Substitutions in a minibinder against a Pseudomonadota esterase family protein

Target, an esterase family protein from Pseudomonadota: MIVFDADEYLDKVQMPRILDNMIASGAIPPVTAAFVHNMDALSRGRELPANPDFADFLALELLPRLLRDTGLQADARRTVLAGSSYGGLAAVSAVLRHPAKFGNALSMSGSFWWHPSGTPASHEEFIARKIALGSELNTRFFLSAGLFEEGRDGHAGILRPNRHLRDVLQARGATVFHREYAGGHDYLVWRGAISDGLLALFGR

Starting binder: GKKFSKGAKHFEIAVIQRSKDEEGNVRKKPYFLIVKFGKDKDGKTIYEIVKRVDVADPLLDVDEALEVVRKHRDELKKLIKKLN

In silico complex, binder last:
């Protein structure tokens, strides 16, 4: 799997501990995880929000290198992109761009309110609109949001765009696992959510 | 390699392999990949994996694995800062 926001998912979430516990209990198979860092906050804000150049790097450079280095066979059905906030947007965007390489997205509090600069107000929620106008999907998605992440004062927030994306993905034939938690935009919530997402996507 | 415009930057990726042997021990050590990124002559953002950095010692448990990864990552970030 490929996990965005490397430092936070190593230090705050301690994802290797979660993986070890889940593998030891037999809940998921053995996992290779690449934790992807962005050089700084500015690069993160350019690379994670639906960036096709970054998605191409993940699919055409990183994944082939990981498979070669580890001896794993290419299998989109066993390959997961995971992240929160902009990282959730990156995971979904990259699956949509490279479904033959990435069969699964694990998104937690994904920033699905996002759109490119200059997007008309009627075309907000860039990724949901792209899916609604696109072809049928056979990829799989875990989506979570916090109940305290509602938008206010004209802002879409996190909660409603995630519900909208769920509905649009399902309408296009994708498998969607959707969870809502009593919480906000917080790594403590995402520590719990990521285990549910791993079980949903790998538990087969 | 790829042709970058002036001012190419670098970042790291930590690769962690989680499995268990017959005794339940994790047998695979982590490693890092160093990625160079920047613009090409046409202004497109391009990326290249330029190096693998292996962890010297085997990892025995998750606490040791997290500490070893954090320590090597922090040292690697110092080297990457000099490249940037």
């Amino acid at each position: 799997m490929i996990v965005f926001d490397a430092d936070e998912y190593l230090d705050k979430v301690q994802m290797p501990r979660i993986l070890d516990n889940m593998i030891a209990s037999g809940a998921i198979p053995p996992v290779t995880a690449a934790f992807v860092h962005n050089m700084d906050a500015l690069s993160r804000g350019r690379e994670l929000p639906a960036n096709p150049d970054f998605a191409d790097f993940l699919a055409l450079e990183l994944l082939p290198r990981l498979l070669r280095d580890t001896g794993l066979q290419a299998d989109a059905r066993r390959t997961v992109l995971a992240g929160s906030s902009y990282g959730g947007l990156a995971a979904v965007s990259a699956v949509l761009r490279h479904p033959a390489k990435f069969g699964n997205a694990l998104s937690m509090s994904g920033s699905f309110w996002w759109h490119p600069s200059g997007t008309p107000a009627s075309h907000e929620e860039f990724i949901a609109r792209k899916i609604a106008l696109g072809s049928e999907l056979n990829t799989r998605f875990f989506l979570s949001a916090g109940l305290f992440e509602e938008g206010r004062d004209g802002h879409a927030g996190i909660l409603r765009p995630n519900r909208h994306l769920r509905d649009v993905l399902q309408a296009r034939g994708a498998t969607v696992f959707h969870r809502e938690y009593a919480g906000g935009h917080d790594y403590l919530v995402w520590r719990g959510a990521i285990s549910d997402g791993l079980l949903a996507l790998f538990g087969r | 390699g790829k042709k970058f415009s002036k001012g190419a930057k670098h970042f790291e990726i930590a690769v962690i392999q989680r499995s268990k042997d017959e005794e339940g021990n994790v047998r695979k050590k982590p490693y890092f990949l160093i990625v160079k990124f920047g613009k090409d002559k046409d202004g497109k953002t391009i990326y290249e994996i330029v190096k693998r950095v292996d962890v010297a010692d085997p990892l025995l448990d998750v606490d040791e694995a997290l500490e070893v990864v954090r320590k090597h990552r922090d040292e690697l970030k110092k080297l990457i800062k000099k490249l940037n």

All structures were predicted, and every binding outcome was computed from those models rather than measured.

1. The first candidate combined E12P and A14S, and predicted affinity held about level with the starting binder, which remained the reference. Both positions lay in the binder's first strand and kept their backbone hydrogen bonds, to target H37 and F35 respectively. Proline removed a negative charge near target D7, and serine added a hydrogen bond to H37. However, binder F11 lost touch with target H37 and F57, so gains and losses may have cancelled.

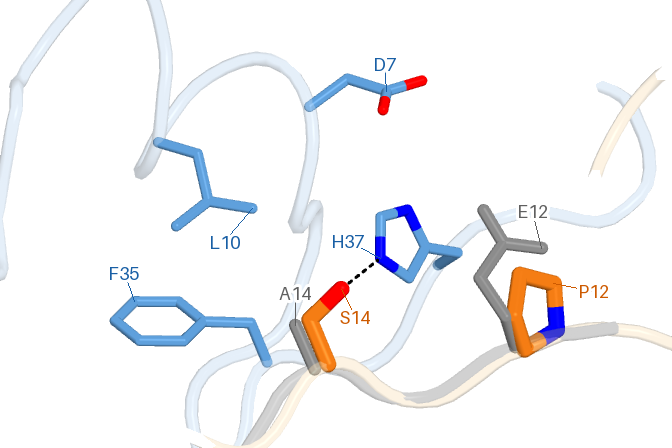
Binder A14S and E12P are shown with target D7, L10, F35 and H37, with old side chains in gray, new ones in orange and target residues in blue. Throughout, dashed lines are the polar contacts of just the one model drawn; the discussion ignores those that don't recur across predictions.

2. With A65Q and D74E, predicted affinity rose, and this candidate became the reference. Neither of these binder helix positions made steady contact with the target, before or after. Elsewhere, binder R18 shifted its packing from target L19 to D20, I23 and V31. The contacts did not explain the gain, although an indirect effect through the helix was possible.

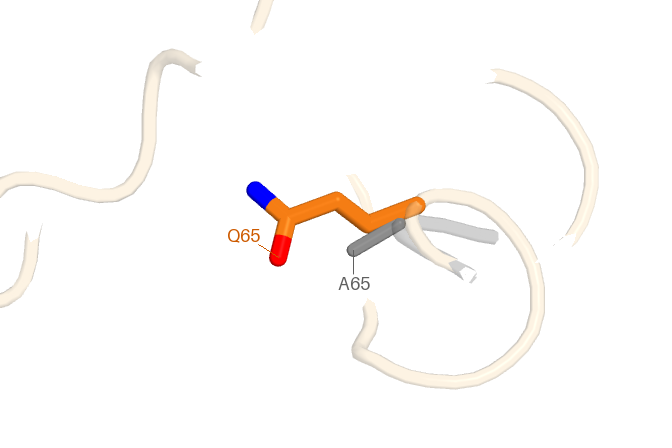
Binder A65Q is shown, with no target residue close enough to be drawn.

3. Pairing I13L with V35W made predicted affinity fall sharply. In the binder's first strand, I13 had rested against target A34, V36, F57 and L62, whereas leucine kept only V36 and L62. Tryptophan in the second strand extended from target F57 to E61 and L62, while binder E12 lost its backbone hydrogen bond to target H37. Reshaping this largely hydrophobic patch may have disturbed the neighboring strand pairing.

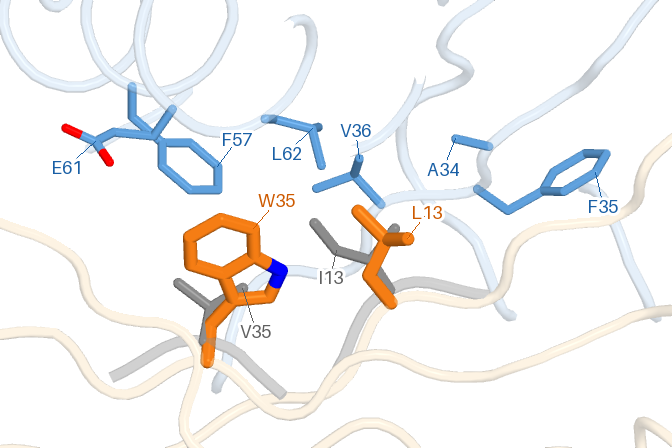
Binder I13L and V35W are shown with target A34, F35, V36, F57, E61 and L62.

4. Predicted affinity fell with R52Q and K77N. Binder R52, in the third strand, had formed a salt bridge with target D69, and glutamine instead hydrogen-bonded to target R65. Binder K77, in the helix, had paired with target D7, but asparagine found no steady partner. Each substitution removed a positive charge facing an acidic residue, a plausible cost that could not be divided between them.

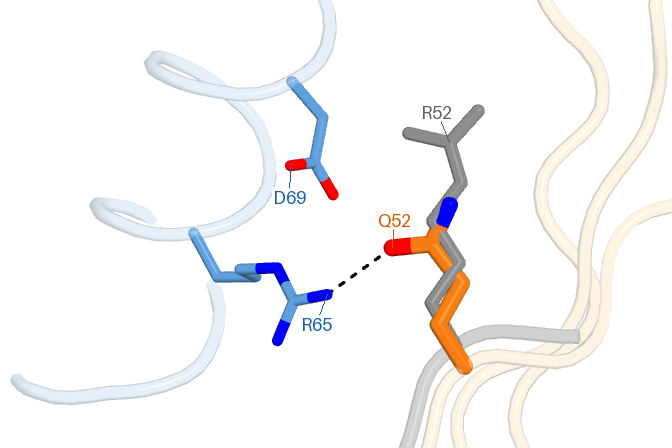
Binder R52Q is shown with target R65 and D69.

5. A14Y and T45K together lowered predicted affinity. Tyrosine kept the first strand's backbone hydrogen bond to target F35 and added packing against L10 and F35. Lysine, in the third strand, retained the contacts with target D53 and reached E47 and the backbone of R46. Meanwhile, binder F11 came away from target F57, suggesting that the larger side chains gained contacts at the expense of the existing fit.

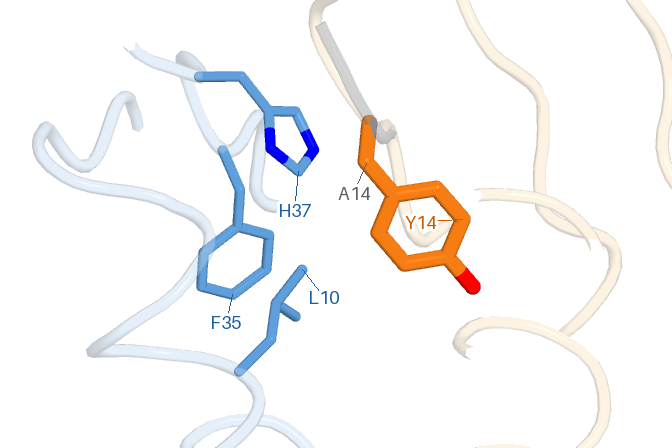
Binder A14Y is shown with target L10, F35 and H37.

6. The next candidate carried E12L and R18Q, both in the first strand, and predicted affinity rose, making it the reference. Leucine preserved the packing and backbone pairing with target H37, gained further hydrogen bonding there, and removed the negative charge near target D7. Glutamine gave up the salt bridge to target D20 but still touched I23 and paired with the backbone of V31. Relief of repulsion may have helped, although E12P had removed the same charge in candidate 1 without a net gain. Neither substitution was tested alone.

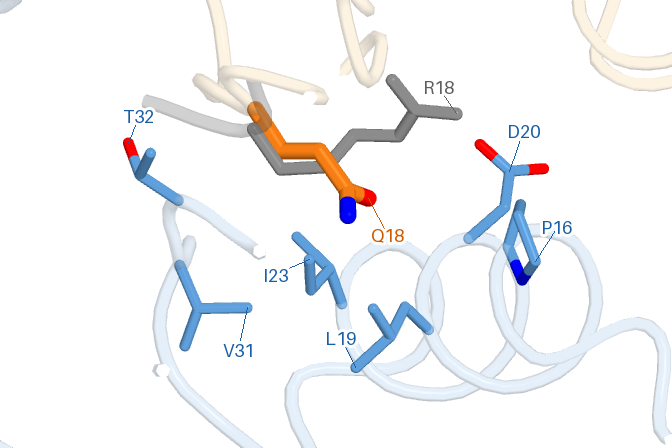
Binder R18Q is shown with target P16, L19, D20, I23, V31 and T32.

7. When F11I and S19L were introduced into the first strand, predicted affinity fell. The ring of binder F11 had lain against target M39 and F57, but isoleucine only grazed V36 and H37. Binder position 19 merely brushed target P30 with either side chain. Lost aromatic packing was therefore the likelier cause.

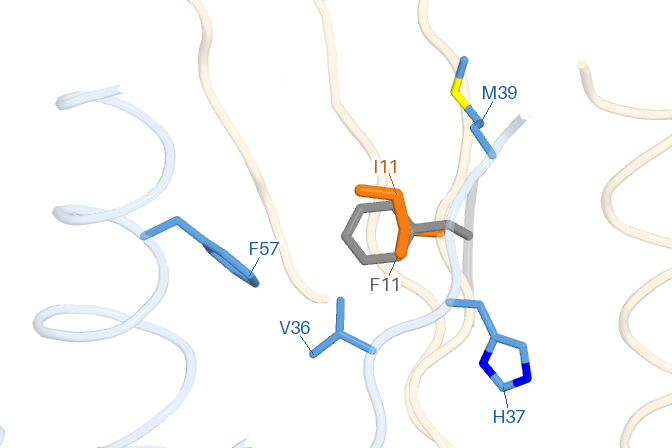
Binder F11I is shown with target V36, H37, M39 and F57.

8. L33W with Y47R brought a steep fall in predicted affinity. In the second strand, leucine had touched target R65, while tryptophan also reached L62, L66 and D69. In the third, arginine replaced tyrosine's hydrogen bond to target E47 with a salt bridge and kept F54 and F57, but lost D53. Binder L12 also lost its backbone hydrogen bonds to target H37. Added bulk, or a charge beside aromatic rings, may have unsettled the sheet.

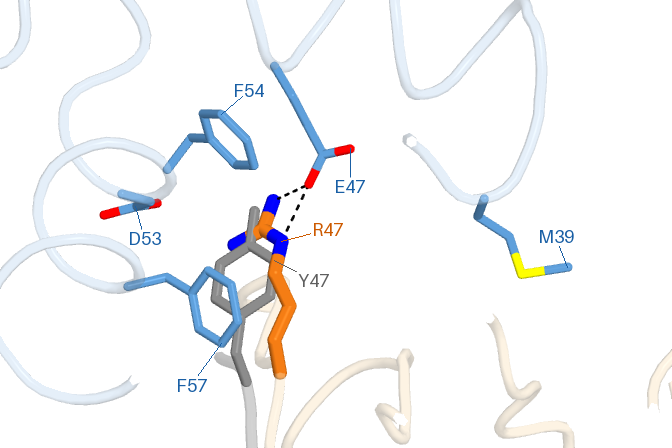
Binder Y47R is shown with target M39, E47, D53, F54 and F57.

9. Predicted affinity fell markedly with F11T and T45Y. Threonine at binder position 11 still touched target M39 but no longer reached F57. Tyrosine at position 45 kept the contacts with target D53 and added packing on R46. As in candidate 7, a smaller side chain could not span the first strand's hydrophobic site, which supported a role for the ring, though T45Y may also have contributed.

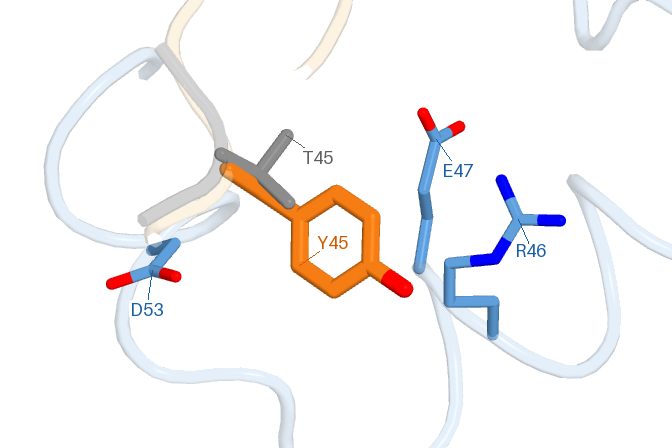
Binder T45Y is shown with target R46, E47 and D53.

10. Introducing I16P and F37M reduced predicted affinity. Proline in the first strand packed against target P16 and F35, but the backbone hydrogen bond to target A33 disappeared. Proline has no amide hydrogen to donate, which probably mattered here, whereas at position 12 it had left the pairing intact. Methionine in the second strand kept the contact with target M39 and added E47.

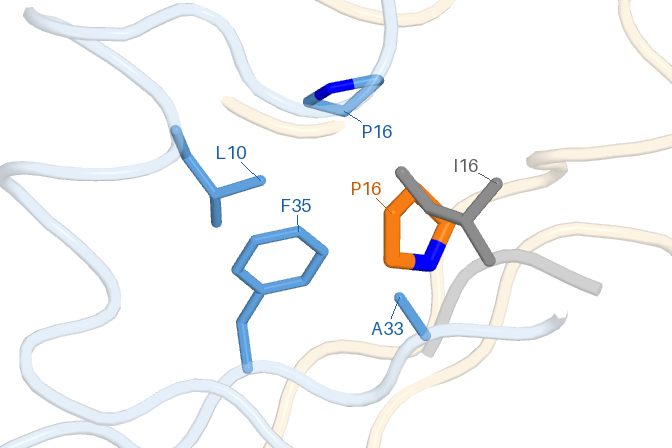
Binder I16P is shown with target L10, P16, A33 and F35.

11. For L33Y and R73A, predicted affinity went down. Tyrosine in the second strand spread across target L62, R65 and L66 and hydrogen-bonded to D69. In the helix, binder R73 had formed salt bridges with target D7 and D11 and packed on L10 and H37, while alanine barely reached H37. Losing that charged anchor was a plausible cause, although a large ring at position 33 had also accompanied the fall in candidate 8.

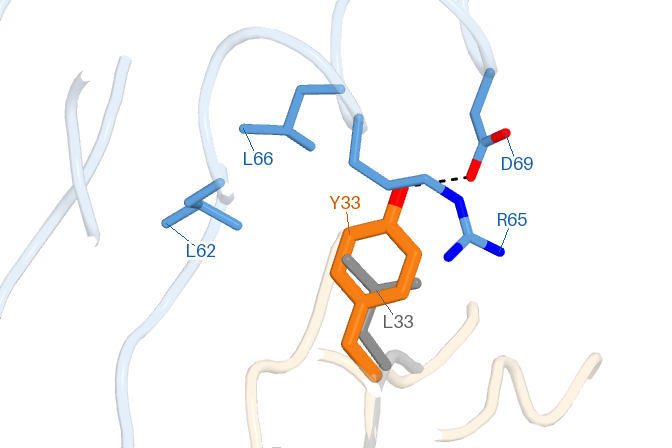
Binder L33Y is shown with target L62, R65, L66 and D69.

12. The second-strand substitutions L33E and V35F caused a large fall in predicted affinity. Glutamate formed a salt bridge with target R65 but also sat near the negatively charged D69. Phenylalanine extended from target F57 to L62 and R65, while binder I13 lost target A34 and F57. Together with candidate 3, this suggested that an aromatic residue at position 35 crowded the patch occupied by I13.

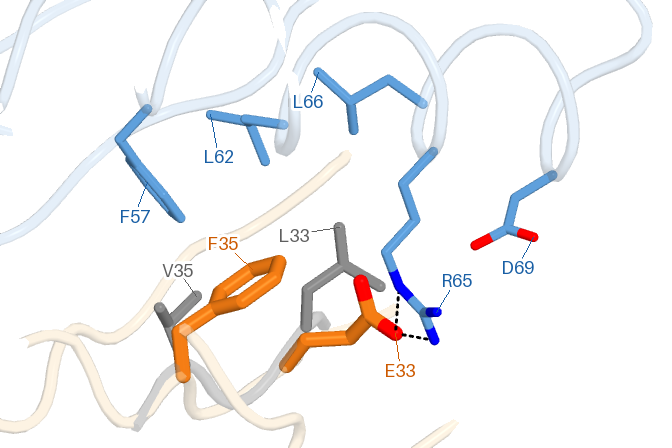
Binder L33E and V35F are shown with target F57, L62, R65, L66 and D69.

13. With F37R and T45V, predicted affinity declined. Arginine in the second strand still touched target M39 and gained a salt bridge to E47. Valine in the third stayed against target D53 but lost the backbone hydrogen bond, and neighboring binder K44 lost contact with D53 too. The new charge pair apparently could not offset the missing ring or the looser hold on D53.

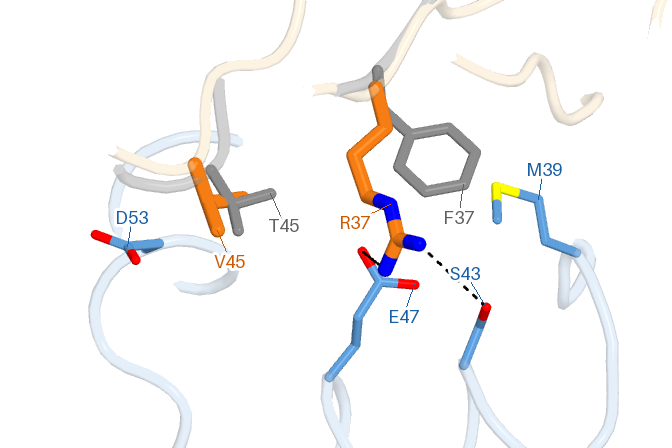
Binder F37R and T45V are shown with target M39, S43, E47 and D53.

14. Predicted affinity fell a long way with K3V and L12W. Binder position 3, in a loop, had no steady target contact in either form. Tryptophan stayed paired with target H37 and reached A6 and L10, but farther along the strand, binder V15 lost target A34 and binder Q18 lost its backbone hydrogen bond to target V31. The bulky ring may have shifted the whole strand.

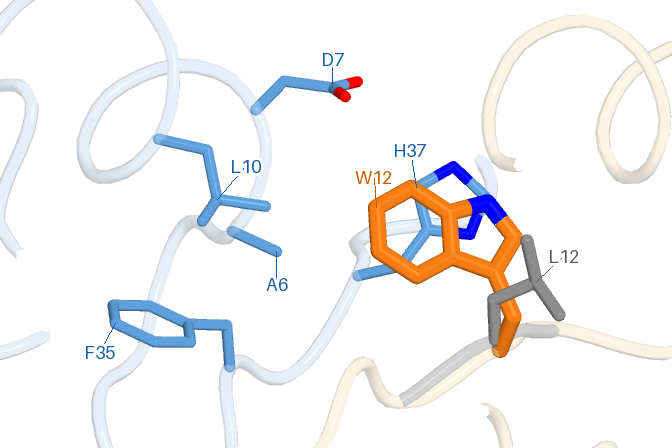
Binder L12W is shown with target A6, D7, L10, F35 and H37.

15. Combining L12V and K77E sent predicted affinity sharply down. Valine made only faint contact with target F35 and H37, without leucine's backbone hydrogen bonds. Glutamate turned the helix's salt bridge with target D7 into a meeting of like charges, and binder R73 lost its salt bridge to target D11. Weaker strand pairing and electrostatic repulsion could both have contributed.

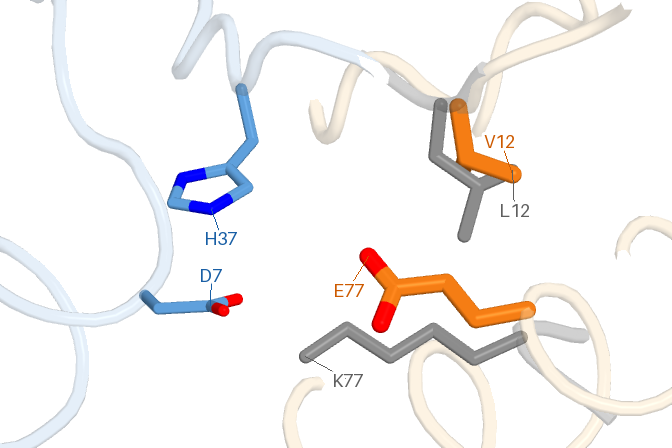
Binder L12V and K77E are shown with target D7 and H37.

16. Under I13F and K77N, predicted affinity fell steeply. Phenylalanine kept target V36, F57 and L62 but exchanged A34 for H37, and binder F11 lost target F57. Asparagine again abandoned the salt bridge to target D7. K77N had also appeared in the milder fall of candidate 4, hinting that the ring fitted poorly, although the partner substitutions and references differed.

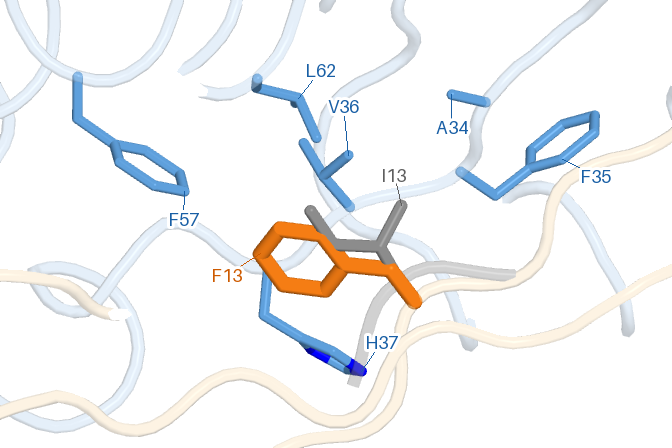
Binder I13F is shown with target A34, F35, V36, H37, F57 and L62.

The best design was candidate 6, which carried E12L, R18Q, A65Q and D74E. Its modelled interface was confident, and its predicted affinity was far above that of the starting binder.

Final binder: GKKFSKGAKHFLIAVIQQSKDEEGNVRKKPYFLIVKFGKDKDGKTIYEIVKRVDVADPLLDVDEQLEVVRKHREELKKLIKKLN

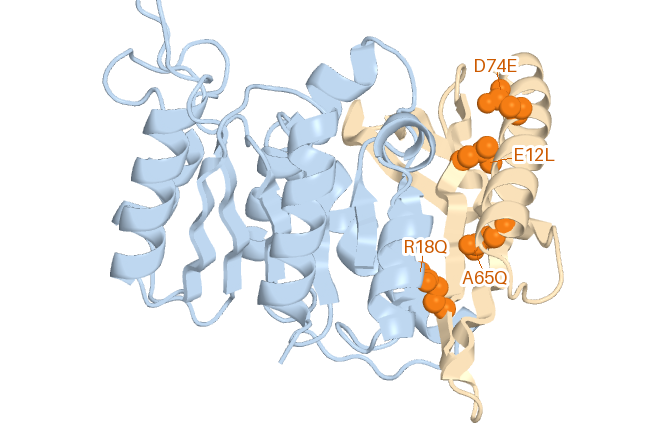
The final complex is shown with the target in pale blue, the binder in pale orange and side chains that differ from the start as orange spheres.

Because substitutions came in pairs, preferences at single positions remained inferences. The predictions favored a first binder strand whose positions 12, 14, 16 and 18 paired with the backbone of target H37, F35, A33 and V31. Leucine at 12 and glutamine at 18 did best together, with alanine retained at 14 and isoleucine at 16. Around target M39, F57 and L62, the models favored a close hydrophobic fit: aromatic binder F11, F37 and Y47 alongside aliphatic I13, L33 and V35. They also favored T45 beside target D53, and positive charges at binder 52, 73 and 77 facing target D69, D7 and D11.

The predictions argued against shrinking binder F11, putting proline at 16, placing large rings at 12, 13, 14, 33 or 35, and removing or reversing those positive charges. New contacts often came with lower predicted affinity when existing packing or backbone pairing was lost.